Scientist: The target is the ATP-dependent Clp protease adapter protein ClpS from an unclassified Pseudanabaena: MSTETIERTSTVRKIAPRYRVLLHNDEYNSMEHVVETLMQVVNGLTQPQAVDIMMEAHTNGCALVITCVMEHAEFYCEGLQSKGLTSTIEPES

The starting nanobody, numbered sequentially, is: QVQLQESGGGLVQAGGSLRLSCAASGSIPSNLPIGWYRQAPGKQREFVAISNDVIARFAGSVKGRFTISRDNAKNTVYLQMNSLEPEDTAVYYCNVEVNQVAYWGQGTQVTVSA

Co-folded model of the target and the binder:
């Protein structure tokens, strides 16, 4: 009973508030650096997706990178900033 | 579906050290963040640390005392806890988020006596 219950409770536990991680335009980083950094820091981004994010930030000043729970959003934001990119987070709604 | 299992908790005197392990089942990307959280009795779960193969981030209360190492071949993350204080007493959990679903381990108890 208790062992099985413990194993079963390692699935979905709760839904937490979500935050958007944003990439902002900058003029100092190469397109290659931006794309590589996005792929290194943010798991699951393909190269075409990273290129799209970089181009949107360039064209529109800001691009959505990923939406996730607060601690992950802060982690991604800090990771992007540590590589010289400009990133912020905001609540999804 | 990902299953997580924490281990390495126990009773330790203040100033001591423990190393926690978070083992993940299945294949997970090396840059997928693995988080550590803790919950003391009567308190809300709080953030401790998060890392992938690029960076690690720590809560202010543990920065400089806790570090993280990884063994990607074993899908295991280690939380090294040094200079432990009674306020570190809690059940420690690891988690991941995959496709907007959070997976949590069952927790391991850490008790720090004065």
């Amino acid at each position: 009973m208790s062992t099985e219950t413990i194993e079963r409770t390692s699935t979905v536990r709760k839904i937490a508030p979500r935050y958007r991680v944003l990439l902002h335009n900058d003029e100092y980083n190469s397109m290659e650096h931006v794309v590589e950094t996005l792929m290194q820091v943010v798991n699951g981004l393909t190269q075409p997706q990273a290129v799209d994010i970089m181009m949107e930030a360039h064209t529109n000043g800001c691009a959505l990178v990923i939406t996730c729970v607060m601690e992950h959003a802060e982690f991604y934001c800090e990771g992007l900033q540590s590589k010289g990119l400009t990133s912020t987070i905001e609540p999804e709604s | 579906q990902v299953q997580l299992q924490e281990s390495g908790g126990g009773l330790v005197q203040a100033g001591g050290s423990l190393r926690l392990s978070c083992a993940a089942s299945g294949s997970i990307p090396s840059n997928l963040p693995i988080g550590w959280y803790r919950q003391a009795p009567g308190k809300q779960r709080e953030f401790v640390a998060i890392s992938n193969d690029v960076i690690a981030r720590f809560a202010g209360s543990v920065k400089g005392r806790f570090t993280i190492s990884r063994d990607n071949a074993k899908n295991t993350v280690y939380l090294q806890m040094n200079s432990l204080e009674p306020e570190d007493t809690a059940v420690y959990y690891c988690n991941v988020e995959v496709n907007q679903v959070a997976y949590w381990g069952q927790g391991t108890q850490v008790t720090v006596s004065a």

Colleague: All structures and binding outcomes here are computed predictions, not assay results.

Scientist: How does a candidate with N52→F and I55→V in the nanobody's CDR2 rank against its parent, the starting design?

Colleague: Far below it in predicted binding, with no reliable pose. In the parent, both residues lie against the target's helical F75, and N52 hydrogen-bonds to target V41's backbone, which a phenylalanine side chain cannot do.

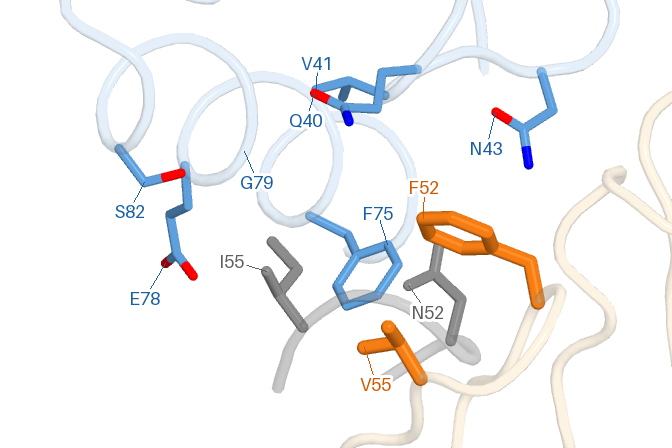
N52→F and I55→V near target V41 and F75, with old side chains gray, new ones orange and target residues blue. Throughout, dashed lines are the polar contacts of just the one model drawn; a bond that most other predictions lack is treated as absent in the text.

Scientist: Should E97→P, V101→L and Y103→M in CDR3 go into affinity maturation?

Colleague: No, they seem to undermine binding severely, and the model cannot place the binder confidently. E97 only grazes target C68, V69 and H72, and the others make no lasting contact, so contacts don't explain it.

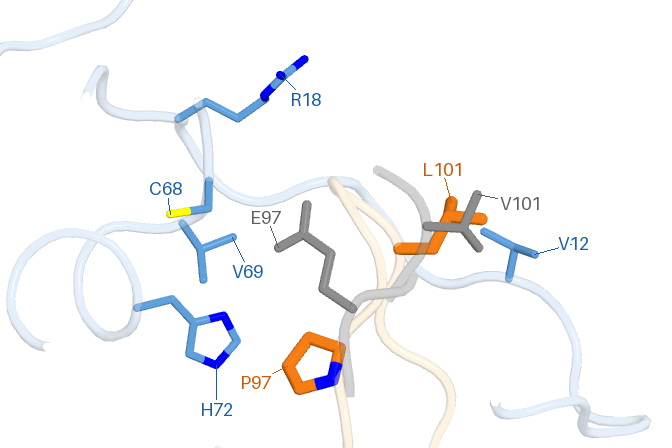
E97→P and V101→L near target C68, V69 and H72.

Scientist: Is it a worse binder with P33→I in CDR1, plus N95→R and E97→Q in CDR3?

Colleague: Yes, much worse by prediction, with no dependable pose. The parent's P33 nestles against target H72, F75 and Y76, and N95 skims that histidine. Larger side chains may crowd this helix.

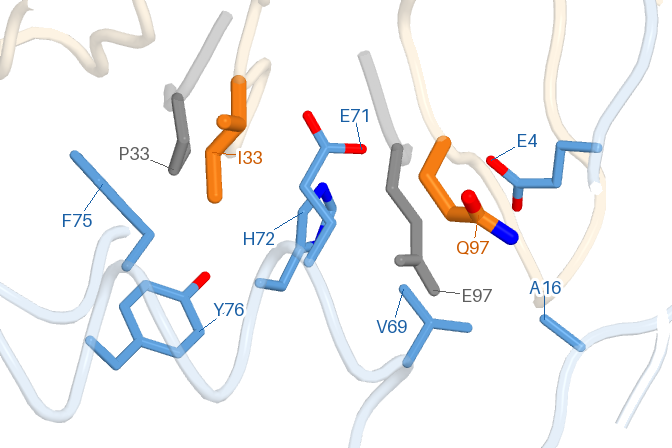
P33→I and E97→Q near target H72, F75 and Y76.

Scientist: Do S51→H, N52→D and E97→Q help or hurt?

Colleague: They hurt predicted binding badly, leaving the pose uncertain. Binder S51 only brushes target F75. Aspartate at 52 lacks the amide that can donate to target V41's backbone, though any of these substitutions could be responsible.

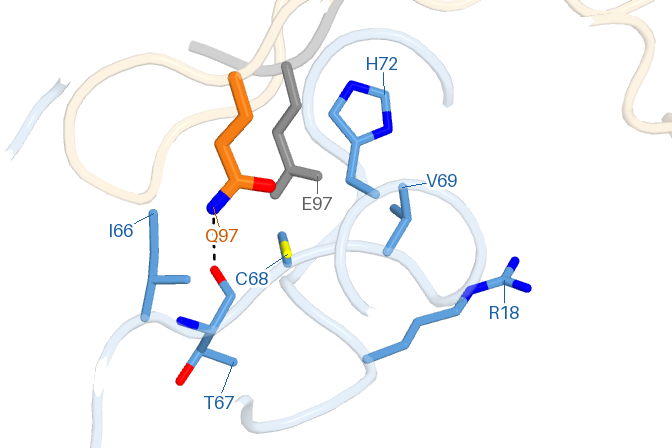
E97→Q near target C68, V69 and H72.

Scientist: Tell me whether P33→F with N52→P gains or loses affinity.

Colleague: It loses much of its predicted affinity, and no convincing pose emerges. Both positions border target F75. Phenylalanine may be too bulky there, while proline removes the hydrogen-bond donor at 52.

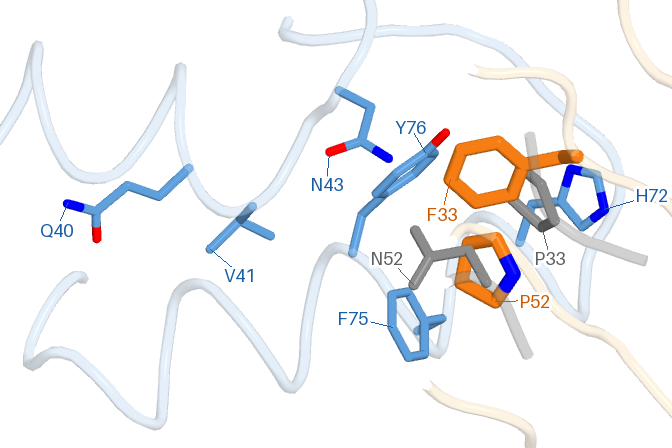
P33→F and N52→P near target V41, F75 and Y76.

Scientist: Where does E97→D with A102→P, both in CDR3, rank?

Colleague: Above the parent in predicted binding, so it becomes the new parent. The pose shifts, D97 just skims target H72, P102 makes no steady contact, and binder Q100 leaves target R18. Contacts don't explain the gain, though proline might stiffen the loop usefully.

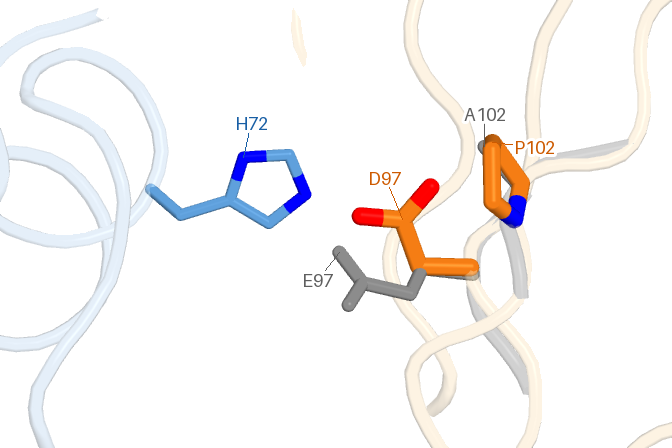
E97→D and A102→P with target H72, the old binder overlaid on the new pose.

Scientist: Would you take I55→M and D97→E into maturation?

Colleague: No, modelled binding falls sharply. M55 keeps isoleucine's contacts with target F75, E78 and G79, and E97 remains peripheral. But the pose moves: binder Y37 gains a hydrogen bond to target E71, while P33 leaves target N43 and H72, and N52 loses its bond to target V41.

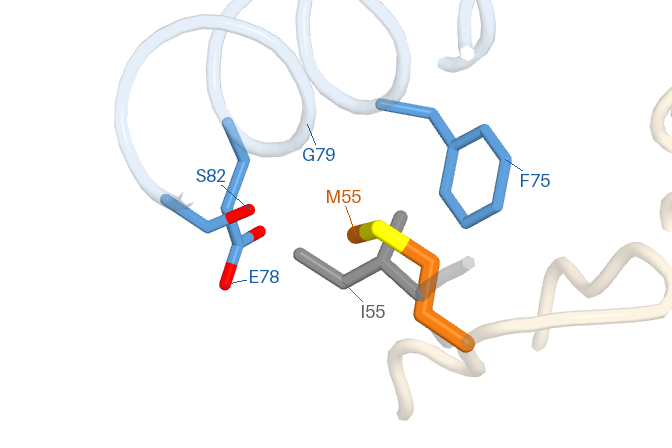
I55→M near target F75, E78 and G79.

Scientist: Is binding worse after I55→Q and R57→F in CDR2?

Colleague: Yes, far worse in the prediction. Q55 adds hydrogen bonds to the backbone of target F75 and G79, but F57 cannot keep arginine's salt bridges to target E74 and E78, a plausible cost. Binder N31 and N52 also lose bonds to the target backbone.

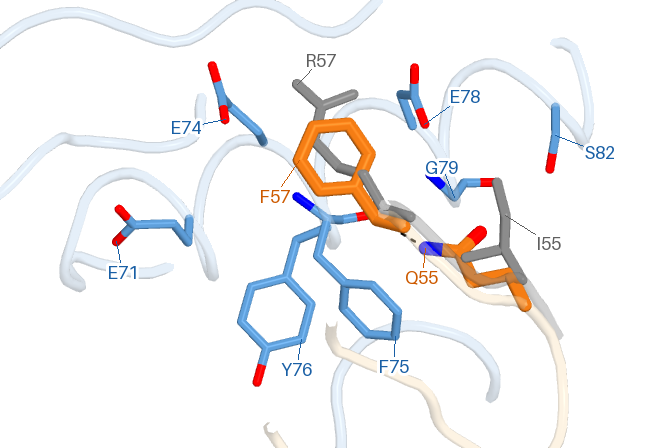
I55→Q and R57→F near target E74, F75, E78 and G79.

Scientist: Do P33→L, R57→W and D97→E help or hurt?

Colleague: They hurt greatly, by the model. L33 keeps target N43 and F75 but loses H72 and Y76, while E97 still only grazes the histidine. W57 covers target E74 and E78 without salt bridges, suggesting this acidic patch wants positive charge.

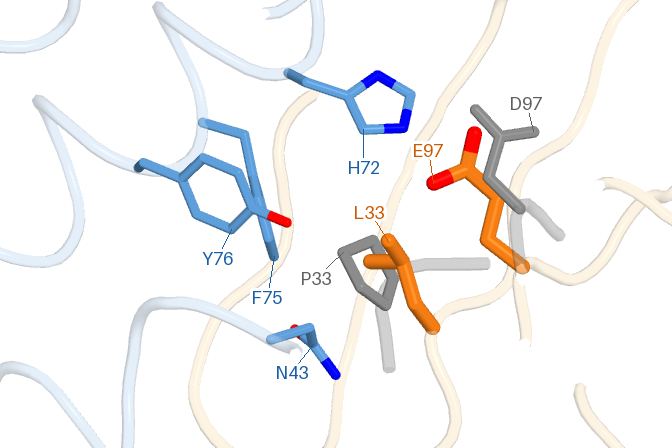
P33→L and D97→E near target N43, H72, F75 and Y76.

Scientist: Is affinity gained or lost with L32→Y in CDR1, plus I50→V and V54→Y in CDR2?

Colleague: Predicted affinity drops steeply. Y32 and Y54 turn glancing contacts into packing against target N43 and Q40, but the shorter V50 loses target H72. In the shifted pose, binder P33 leaves target Y76 and framework F47 leaves target E71. The added bulk may disturb the fit along that helix.

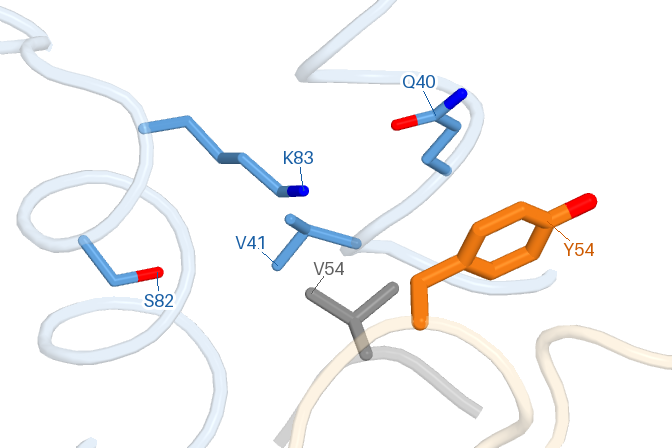
V54→Y near target Q40, V41 and K83.

Scientist: How do you rank N31→H in CDR1 with S51→R?

Colleague: Far below the parent in expected binding, without a trustworthy pose. N31 hydrogen-bonds to the backbone of target M39 and Q40, a geometry histidine may not reproduce. Arginine also adds considerable bulk near target F75.

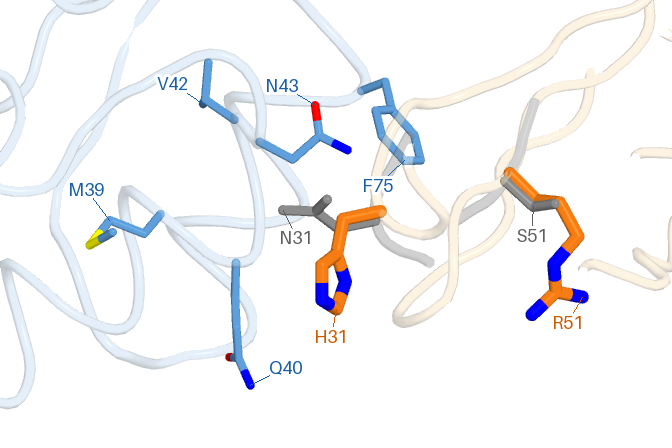
N31→H and S51→R near target M39, Q40 and F75.

Scientist: Do P33→G and Q100→E belong in the maturation round?

Colleague: Yes, they seem to boost binding, and this becomes the parent. Q100 had no steady contact, whereas E100 forms a salt bridge with target R18 and rests against the strand residue I66. In a shifted pose, G33 trades proline's packing for a backbone hydrogen bond to target N43. The charge pair is a plausible cause, but isn't isolated.

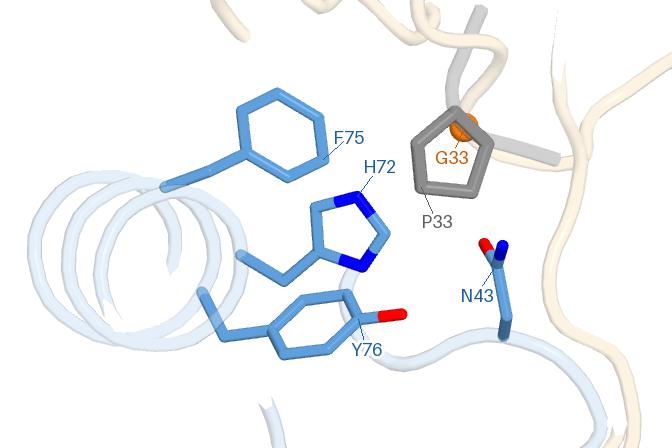
P33→G near target N43, H72, F75 and Y76.

Scientist: Does it bind worse with L32→I and I55→M?

Colleague: Yes, predicted binding is much worse, and the pose is unresolved. The parent's L32 sits against target N43, and I55 against target F75, E78 and G79. Both swaps stay hydrophobic, so shape may matter, but the contacts cannot settle it.

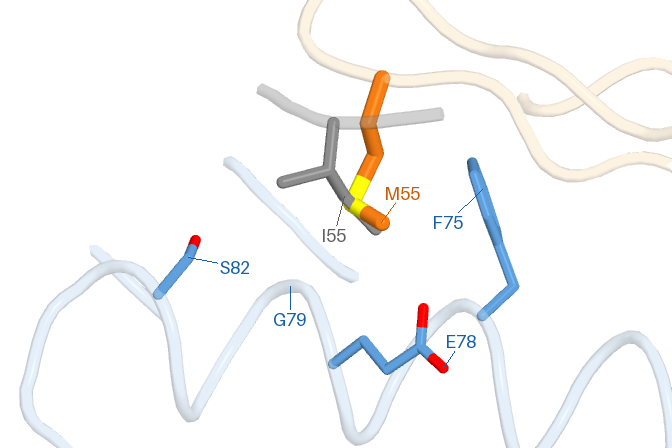
I55→M near target F75, E78 and G79.

Scientist: Do V54→E and I55→R help or hurt?

Colleague: They hurt predicted binding, despite new polar contacts. E54 trades packing on target Q40 and K83 for a salt bridge to that lysine. R55 hydrogen-bonds to target F75's backbone and stays against that residue, but loses target E78 and G79. The new bonds may not repay the lost packing.

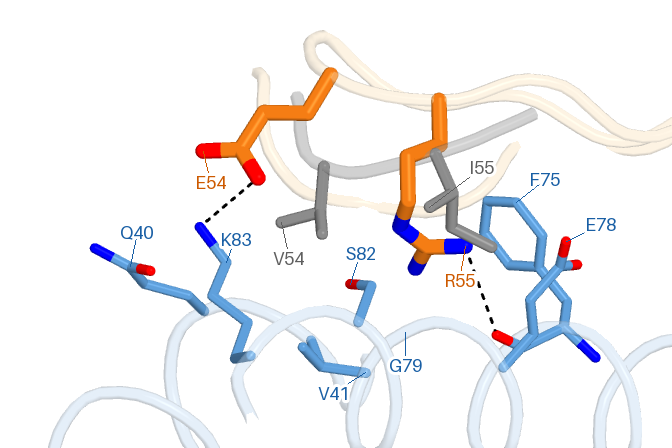
V54→E and I55→R near target Q40, F75 and K83.

Scientist: Tell me whether G33→P, I34→V and I55→R gain or lose affinity.

Colleague: They gain predicted affinity, giving a new parent. P33 replaces glycine's bond to target N43 with packing on target F75 and Y76. R55 again bonds to target F75's backbone, while CDR1 position 34 stays out of contact. The pose shifts, and binder N31 gains hydrogen bonds to target Q40 and N43. Arginine's value at 55 may depend on the accompanying substitutions.

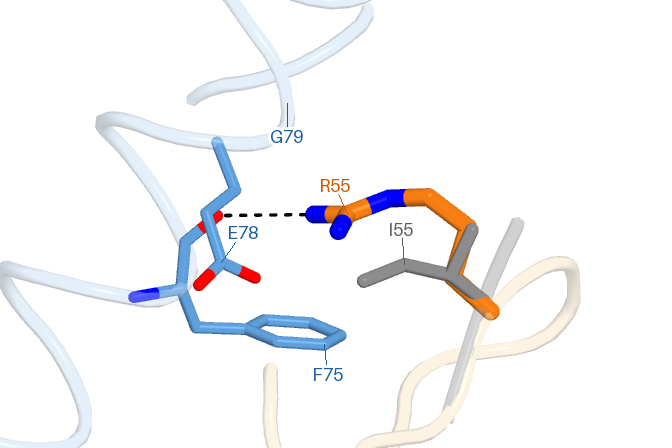
I55→R near target F75, E78 and G79, the old binder overlaid on the new pose.

Scientist: Where would D97→E with P102→L rank?

Colleague: About level with the parent in predicted binding, so the parent stays. E97 keeps target C68 and adds a salt bridge to target R18 and a bond to target V69's backbone. L102, unlike proline, reaches that valine. But binder E100 loses target I66 and T67, so gains and losses may cancel.

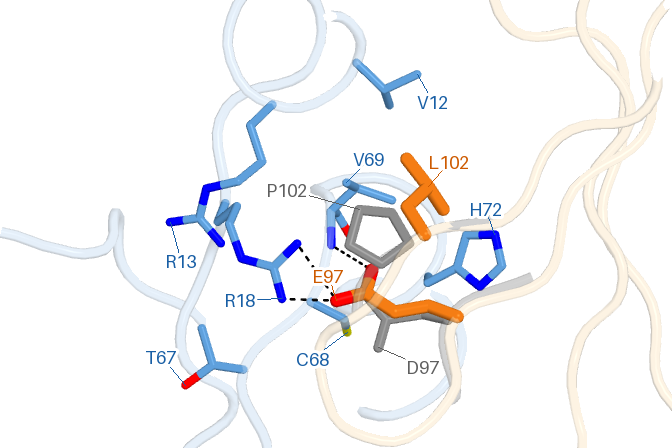
D97→E and P102→L near target R18, C68 and V69.

Scientist: Should N31→Y and R55→L go into maturation?

Colleague: No, they seem to weaken binding drastically, with no credible pose. Tyrosine probably cannot reproduce N31's hydrogen bonds to target M39, Q40 and N43, and leucine's side chain cannot bond to target F75's backbone.

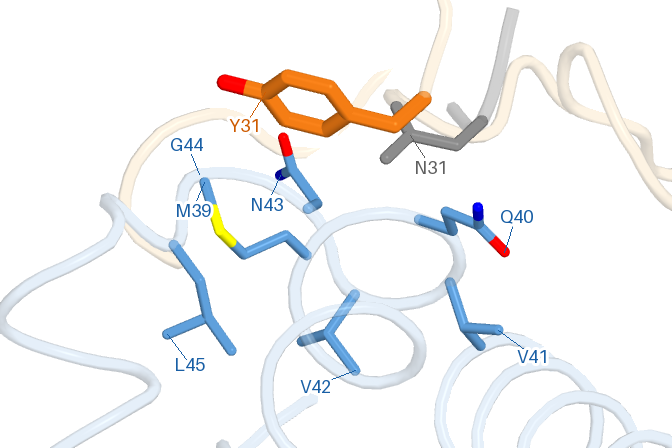
N31→Y near target M39, Q40 and N43.

Scientist: Which design is best overall?

Colleague: The one carrying I34→V, I55→R, E97→D, Q100→E and A102→P, with proline restored at 33. It has a confidently modelled interface and far better predicted binding than the start: QVQLQESGGGLVQAGGSLRLSCAASGSIPSNLPVGWYRQAPGKQREFVAISNDVRARFAGSVKGRFTISRDNAKNTVYLQMNSLEPEDTAVYYCNVDVNEVPYWGQGTQVTVSA

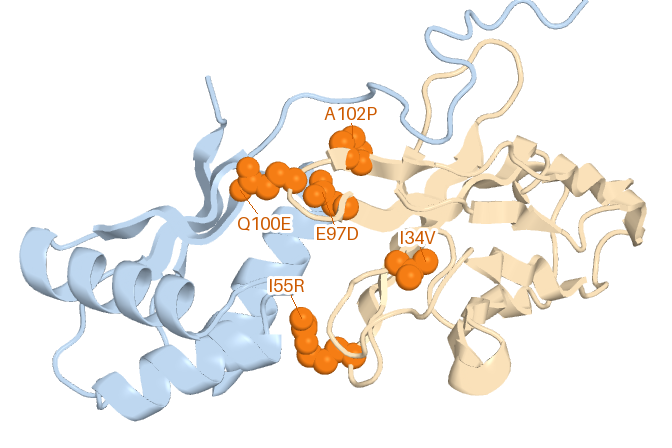
The final complex, with the target pale blue, the binder pale orange and side chains differing from the start as orange spheres.

Scientist: What does this target want from a binder?

Colleague: The predictions favor covering target F75 with binder P33, I50, N52 and R55, and target E71 with framework Y37 and F47. Around this core, they favor a small amide at 31 for target M39, Q40 and N43, arginine at 57 for target E74 and E78, and glutamate at 100 for target R18. Position 33 suits proline or glycine, 55 isoleucine or arginine depending on context, and 97 an acidic residue.

They disfavor bulk at 31, 33 and 51, replacing N52, and aromatics at 57. Since substitutions always came in groups, these preferences are inferences, and extra contacts alone don't ensure better predicted binding.